Biochemist: The target is a lipocalin family protein from Pedobacter.

Target sequence: MKKSNSLLVILLTLTVALASCKKDEDDNATKILGKWKLKKEVEKEYLNNQLLGTDEYTYPSGAYVEFKSNGTLEWNEDGSDPETYRYSVDGDKLVVTEAADRQETFTIQELTSSKLTFSEVDEITIAPGQVEKEENQYLLEK

Starting minibinder: DLLTLLIEIEKLNPHQREKVMRHLKRFMEYLRIFLEYMKNGGGSPEEFEELRRILEHYFYKIMKILRRRRRR

This is the structural model for those sequences.
């Protein structure tokens, strides 16, 4: 009776793959640190998940977002006075606490040594069966 | 403080200003519906709550853009 250990190998392979994915997500809090040039914002509008339009904005030179190891970030859109917020990263979620303890949750869509993309979504039912959605993506580079 | 709001809107970059004006347009559209609802003696609490929720949504989107700019 000779059955290979193919199932065990498959299970071990899956376990290693899961650990690798988890390790990458746990590393986002470290990988996000530093000053990122804020390059572009892309807004998409949807009605019932149908894309209605896309609008792009290119930030001026000197715009940035800087994530600091003390749990704060600086957000500067025009090179004048930055805004400072508290933040946290858990997996692909970036939570930013603005004034009056208002929290905004962003999803990290790409994070490499040179590129950072995160987005936020606002959604509302404006009439029965009519759901409006706005997605704003922020594209940053080191 | 409508004048103050208009001043803050003019400080926005063109992209942010267009977003605010679009949200303001939608807010005003629902505000007209709400005022007609009130002129006709109102309706159900459900209709009132729905209109209130939609007005608050667009107001929140406007204020989110302005709050990010006002703390310089």
């Amino acid at each position: 009776m000779k059955k290979s250990n193919s199932l065990l190998v498959i299970l071990l392979t899956l376990t290693v793959a899961l650990a690798s994915c988890k390790k990458d997500e746990d590393d986002n809090a470290t990988k996000i640190l530093g000053k990122w040039k804020l390059k572009k914002e892309v807004e998409k509008e949807y009605l019932n998940n149908q894309l209605l339009g896309t609008d792009e904005y290119t930030y001026p030179s000197g715009a940035y977002v800087e994530f600091k190891s003390n749990g704060t970030l600086e957000w500067n859109e025009d090179g004048s006075d930055p805004e400072t917020y508290r933040y946290s990263v858990d997996g692909d979620k970036l939570v930013v606490t603005e004034a009056a303890d208002r929290q905004e949750t962003f999803t990290i869509q790409e994070l490499t040594s040179s590129k950072l993309t995160f987005s936020e979504v606002d959604e509302i039912t404006i009439a029965p069966g009519q759901v409006e959605k706005e997605e704003n993506q922020y594209l940053l580079e080191k | 403080d409508l004048l103050t709001l208009l001043i803050e809107i003019e400080k926005l970059n063109p992209h942010q200003r267009e977003k605010v004006m679009r949200h303001l347009k939608r807010f005003m559209e629902y505000l007209r519906i709400f005022l007609e609802y009130m002129k006709n003696g109102g309706g159900s609490p459900e209709e009132f709550e729905e209109l209130r929720r939609i007005l608050e949504h667009y107001f929140y989107k406007i204020m989110k853009i302005l709050r990010r700019r006002r703390r310089r």

Structural biologist: Every structure here is predicted, and every verdict on binding is computed from those structures rather than measured.

Biochemist: What does Arg22Tyr + Arg26Lys + Arg71Glu do to the binder?

Structural biologist: Predicted affinity decreases. In helix 2, Tyr22 trades a salt bridge with target Glu43 for hydrogen bonds to Glu45 and Glu132, while Lys26 keeps only the Glu132 bridge of arginine's two. Loop residue 71 loses target Glu83. Shedding positive charge against an acidic surface may be the cost, and the starting design remains the running best.

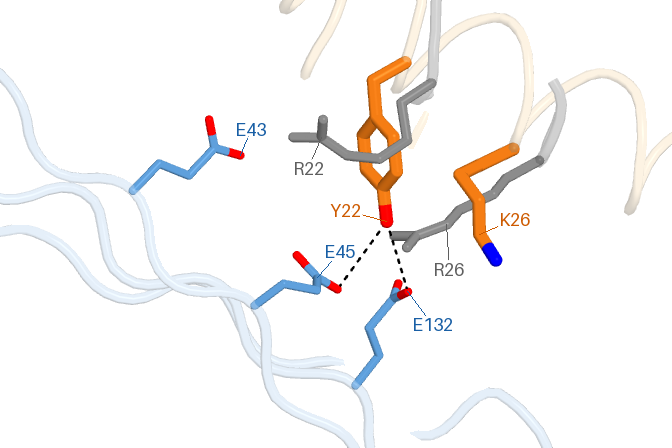
Arg22Tyr and Arg26Lys by target Glu43, Glu45 and Glu132, with old side chains gray, new ones orange and target residues blue. The close-ups each come from a single predicted structure, whose polar contacts are dashed; the text counts only contacts that most of the models share.

Biochemist: And Arg52Glu + His57Tyr, in helix 3?

Structural biologist: The pair is predicted to be beneficial and becomes the running best. Position 52 makes no lasting contact either way. His57 rests only on target Ile124, whereas the larger tyrosine covers Asp122, Glu123 and Ile124 along a strand. That coverage may help, as may new salt bridges from binder Lys61 to Asp122 and Arg69 to Glu77.

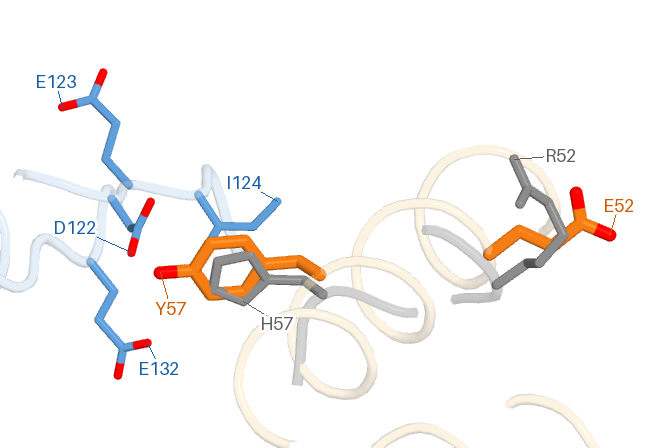
His57Tyr and Arg52Glu, with target Asp122, Glu123 and Ile124.

Biochemist: What about Arg22His + Tyr30Ile + Glu50Phe?

Structural biologist: It scores below the running best. Phe50, in helix 3, settles against target Thr125, Ile126 and Ala127, but His22 gives up the Glu43 salt bridge and Ile30 loses a faint touch on Ile126. The lost charge pair may outweigh the added packing.

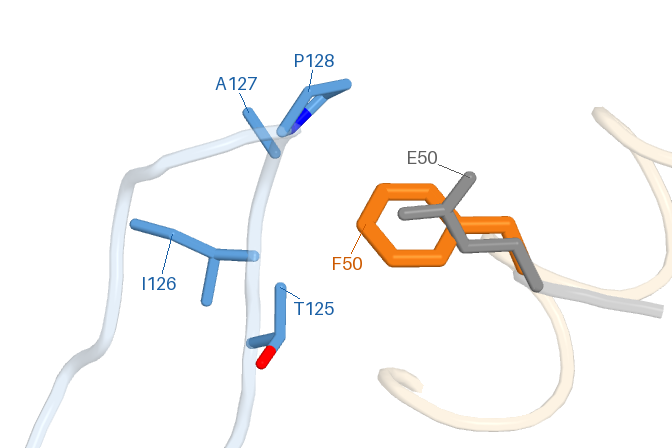
Glu50Phe beside target Thr125, Ile126, Ala127 and Pro128.

Biochemist: How does Tyr30Trp + Tyr57His fare?

Structural biologist: It is predicted to be neutral and is not kept. Trp30, in helix 2, lies against target Ile126, which tyrosine only grazes, while His57 retreats to Ile124 alone. A gain and a loss may cancel.

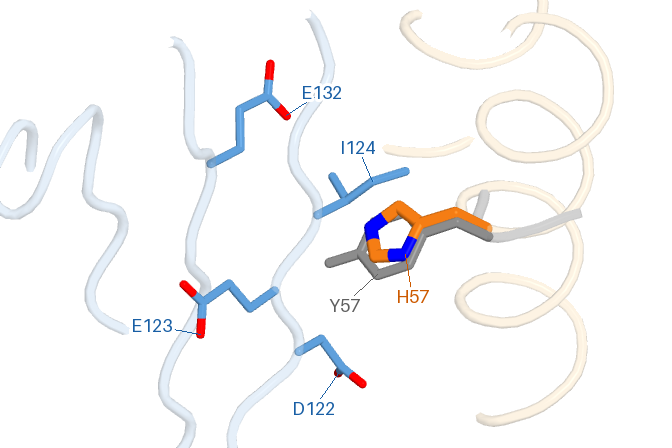
Tyr57His beside target Asp122, Glu123 and Ile124.

Biochemist: And Tyr57Leu + Arg72Ile?

Structural biologist: The modelled interaction gets much weaker. Leu57 reaches only target Ile124, terminal residue 72 stays marginal, and binder Arg71 loses its bridge to Glu83. Histidine also reaches only Ile124 without such a drop, so perhaps a flat ring matters here, though the accompanying substitutions blur the comparison.

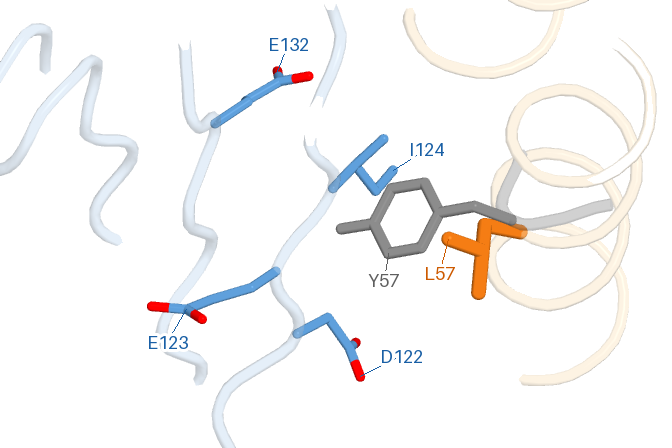
Tyr57Leu beside target Asp122, Glu123 and Ile124.

Biochemist: What happens with His15Tyr?

Structural biologist: Predicted affinity increases, giving a new running best. In helix 2, histidine contacts just the target's Tyr57, while tyrosine also spreads over Glu41, Asp55 and Glu56. The larger ring probably covers these strands better. New polar contacts form elsewhere, including binder Arg68 to target Tyr138, although the Arg71 bridge goes.

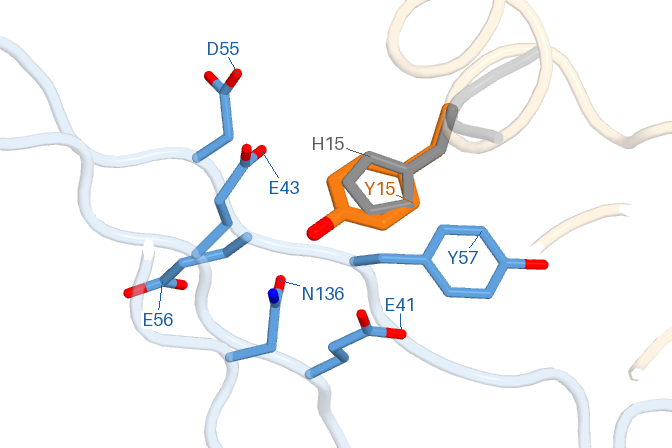
His15Tyr with target Glu41, Asp55, Glu56 and Tyr57.

Biochemist: How about Lys19Met + Arg68Thr?

Structural biologist: That design is less likely to bind, by the model. Lys19, in helix 2, bridges target Glu41 and Glu134 and hydrogen-bonds to Asn136. Arg68, in helix 3, bridges Glu98 and Glu120. Their uncharged replacements only skim the surface, so either lost network could explain the decline.

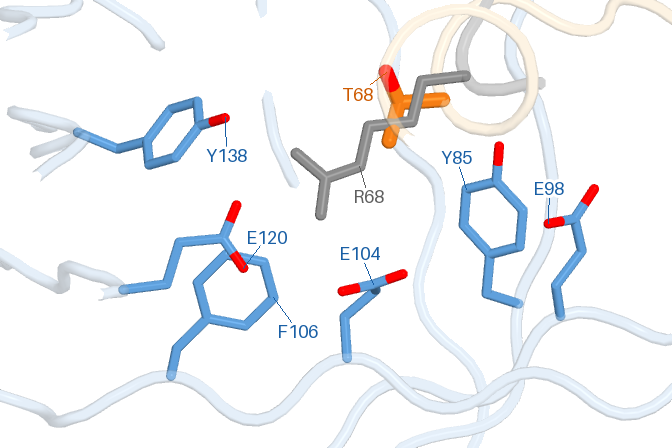
Arg68Thr among target Tyr85, Glu98, Glu120 and Tyr138.

Biochemist: And Glu29Phe + Ile54Thr + Arg69His?

Structural biologist: This scores above the running best, and all three substitutions carry forward. Position 29, in helix 2, stays off the target, and Thr54 loosens helix 3's packing on target Ile124 and Ile126. His69 exchanges salt bridges with Glu77 and Asp78 for a hydrogen bond to Glu77 and packing against it and Tyr138. Binder Tyr30 and Arg68 also gain packing, on Ile126 and Phe106. A closer fit is plausible, but no single substitution can take the credit.

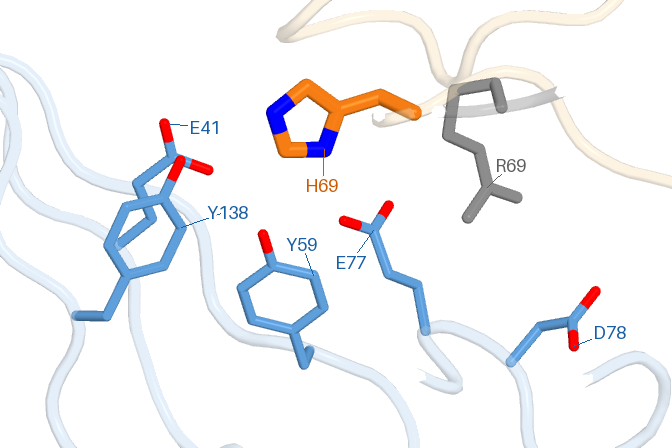
Arg69His near target Glu77, Asp78 and Tyr138.

Biochemist: What does Arg68Tyr do?

Structural biologist: It is predicted to be strongly deleterious. Tyrosine lies against target Tyr85 and Glu104, abandoning the bridges to Glu98 and Glu120, the hydrogen bond to Tyr138 and the Phe106 contact. This site seems to need arginine's reach and charge, which threonine also lacks.

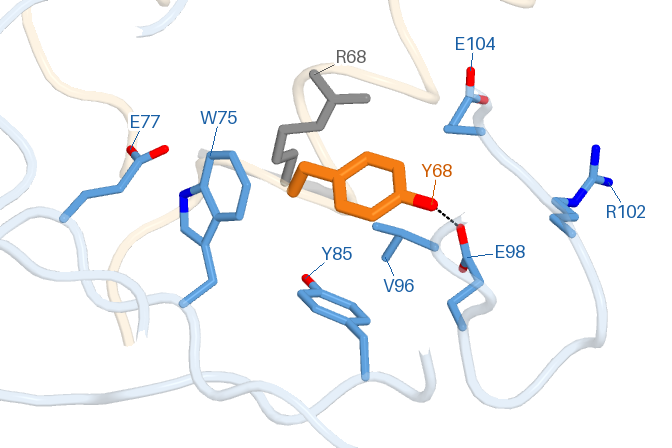
Arg68Tyr among target Tyr85, Glu98 and Glu104.

Biochemist: And Arg26Gln?

Structural biologist: Predicted affinity is about unchanged, so arginine stays. Glutamine loses the bridges to target Glu45 and Glu132 and finds no stable partner. Those pairs apparently add little, perhaps because water solvates the charges equally well.

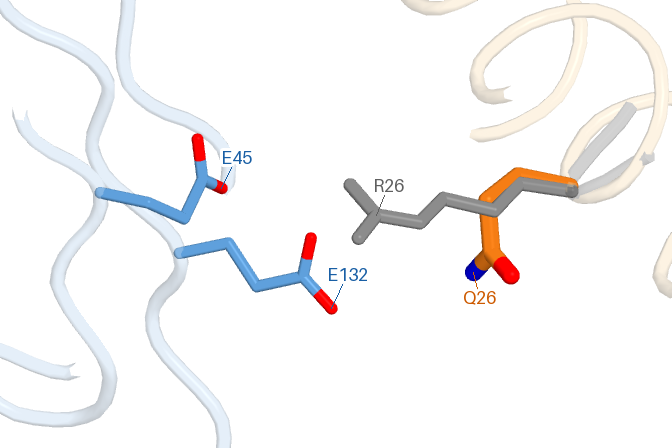
Arg26Gln opposite target Glu45 and Glu132.

Biochemist: What about Glu50Arg?

Structural biologist: It scores level with the running best and is not adopted. Glutamate brushes target Ile126, Ala127 and Pro128, and arginine leans on the last two. These uncharged residues offer no salt bridge, which may explain the indifference.

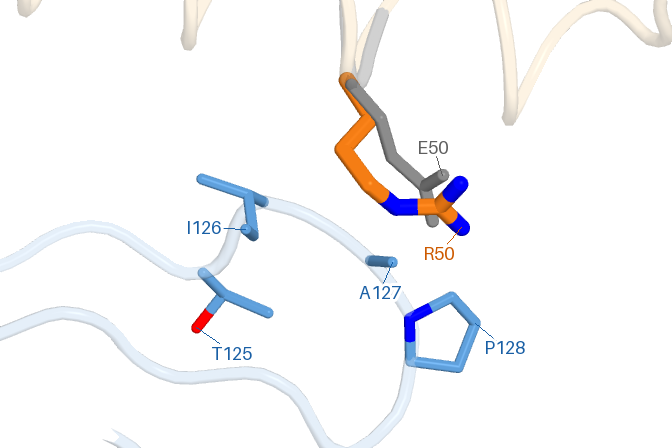
Glu50Arg beside target Ile126, Ala127 and Pro128.

Biochemist: How does Tyr57Phe + Lys61Arg compare?

Structural biologist: The modelled interaction gets weaker. Phe57 covers the same target residues as tyrosine, and Arg61, a turn along helix 3, keeps lysine's bridges to Asp122 and Glu134. The contacts do not explain the decline.

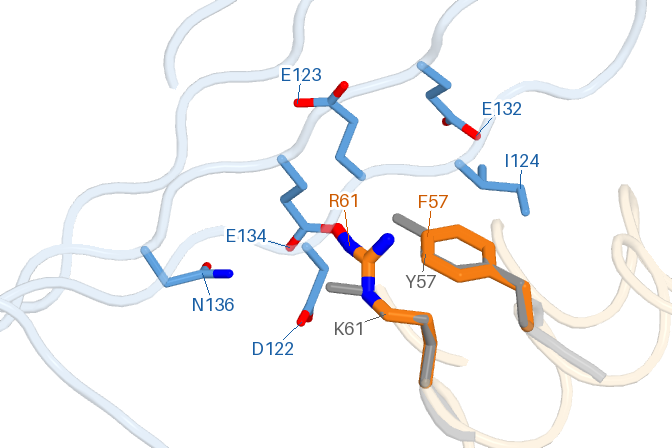
Tyr57Phe and Lys61Arg with target Asp122, Glu123, Ile124 and Glu134.

Biochemist: And Arg26Gln + Glu50Arg together?

Structural biologist: The combination is predicted to be neutral, like each alone, and is set aside. Gln26 only grazes target Glu132, Arg50 rests on Pro128, and binder Lys64 loses its Glu104 bridge at no evident cost.

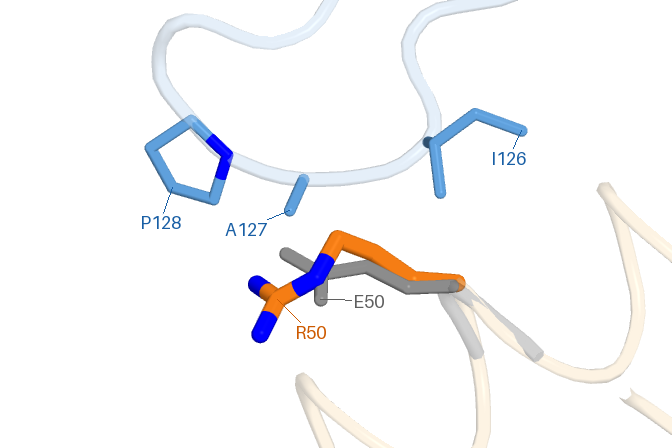
Glu50Arg near target Ile126, Ala127 and Pro128.

Biochemist: What of Gln16Phe + Arg26Gln?

Structural biologist: Predicted affinity holds steady, and the running best stands. In helix 2, Phe16 replaces a hydrogen bond to target Glu41 with packing against Glu41 and the target's Tyr57, while binder Tyr15 loses Glu41. Gln26 again has no partner. The neighbouring rings may simply be sharing one surface.

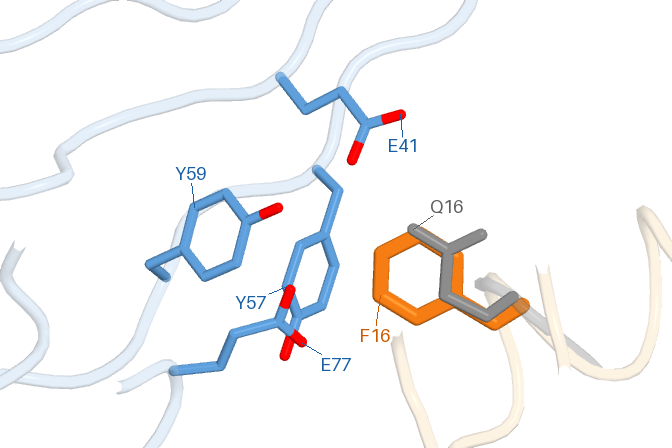
Gln16Phe beside target Glu41 and Tyr57.

Biochemist: And His69Asp?

Structural biologist: Predicted affinity decreases. Histidine's hydrogen bond to target Glu77 and its packing on Tyr138 vanish, leaving a carboxylate close to Glu77. Repulsion is a likely cause, since neither arginine nor histidine brings negative charge there.

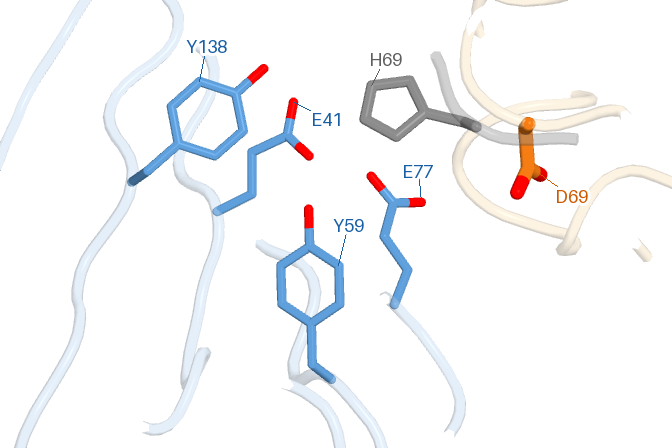
His69Asp near target Glu77 and Tyr138.

Biochemist: What does Tyr58Phe do?

Structural biologist: It scores about the same, so tyrosine stays. Without the hydroxyl, this helix 3 residue loses its hydrogen bond to target Glu132, but the ring meets Ile126. Hydrophobic contact may make up the difference.

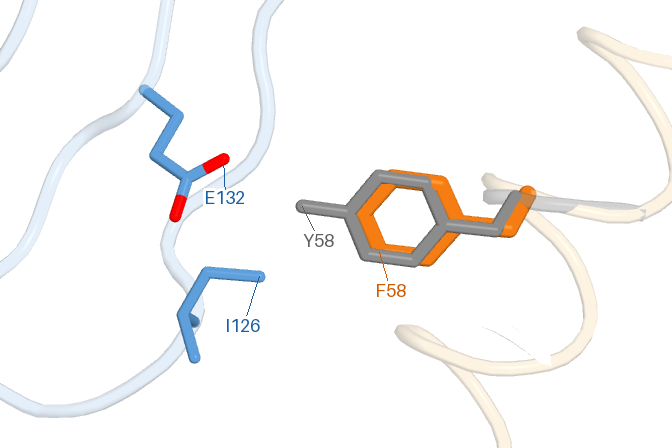
Tyr58Phe with target Ile126 and Glu132.

Biochemist: How about Tyr15His + Lys19Phe + Lys64Ile?

Structural biologist: The design is far less likely to bind, by the model. His15 covers less than tyrosine, though it hydrogen-bonds to target Asp55. Phe19 keeps only packing on Glu43, and Ile64, in helix 3, forfeits bridges to Glu104, Glu120 and Asp122. Undoing a favorable substitution while putting hydrophobic groups among carboxylates probably compounds the damage.

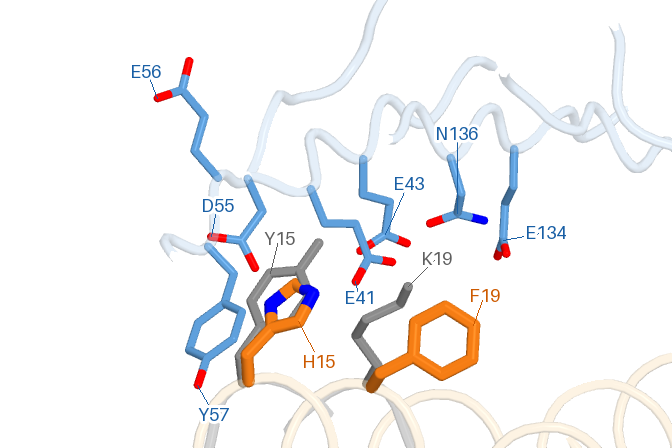
Tyr15His and Lys19Phe with target Glu41, Glu43, Asp55, Tyr57 and Glu134.

Biochemist: And Arg26Asp + Tyr58Leu + Arg67Ile?

Structural biologist: It scores far below the running best, and the model cannot place it reliably, so its contacts are unknown. Asp26 would face target Glu45 and Glu132, which might repel it where neutral glutamine is tolerated. Leu58 lacks the ring that tyrosine and phenylalanine share. Ile67, in helix 3, would remove a like charge near target Arg102, but any benefit is hidden.

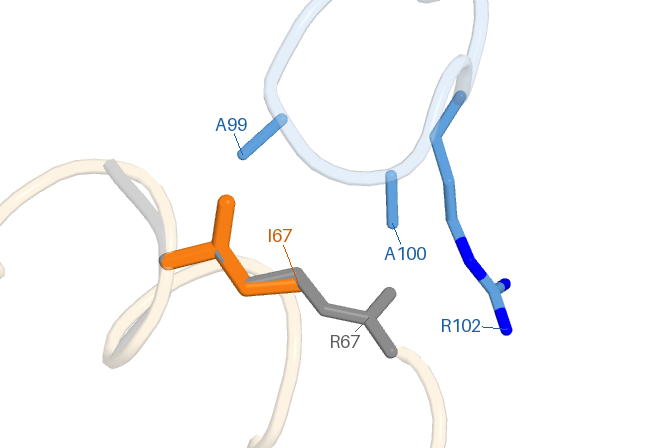
Arg67Ile, laid onto the earlier design's pose, near target Ala99, Ala100 and Arg102.

Biochemist: Which design is best overall?

Structural biologist: The one carrying His15Tyr + Glu29Phe + Arg52Glu + Ile54Thr + His57Tyr + Arg69His. It scores far above the start, with a confidently predicted interface.

Final sequence: DLLTLLIEIEKLNPYQREKVMRHLKRFMFYLRIFLEYMKNGGGSPEEFEELERTLEYYFYKIMKILRRHRRR

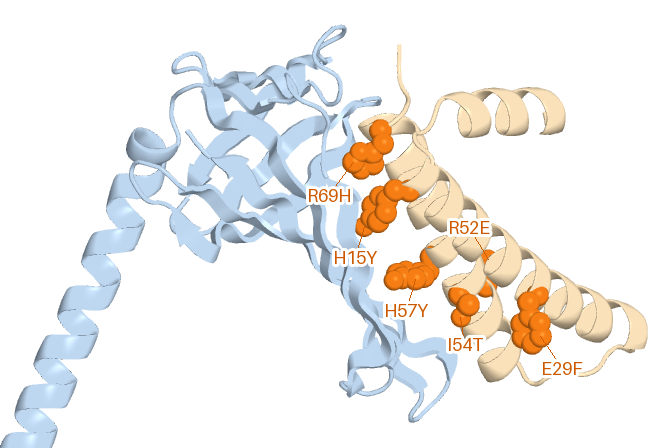
The whole final complex, with the target pale blue, the binder pale orange and side chains that differ from the start as orange spheres.

Biochemist: So what does this target want from a binder?

Structural biologist: The predictions favor two helices presenting positive side chains and aromatic rings to its acidic strands. Binder Arg68, between target Glu98 and Glu120, is the best-supported charge. Lys19, Lys64 and Arg22 also look worth keeping, though they change only alongside other substitutions, and Lys61 bridges target Asp122 and Glu134.

Tyrosine is favored at binder position 15 and, less certainly, at 57, where it lies across the strand. Position 58 accepts tyrosine or phenylalanine, and histidine suits 69, beside target Glu77 and Tyr138. Positions 16, 26 and 50 show some freedom, so not every salt bridge earns its place.

The predictions argue against uncharged replacements at 19, 64 and 68, against negative charge at 69 and possibly 26, and, tentatively, against leucine in place of the rings at 57 and 58.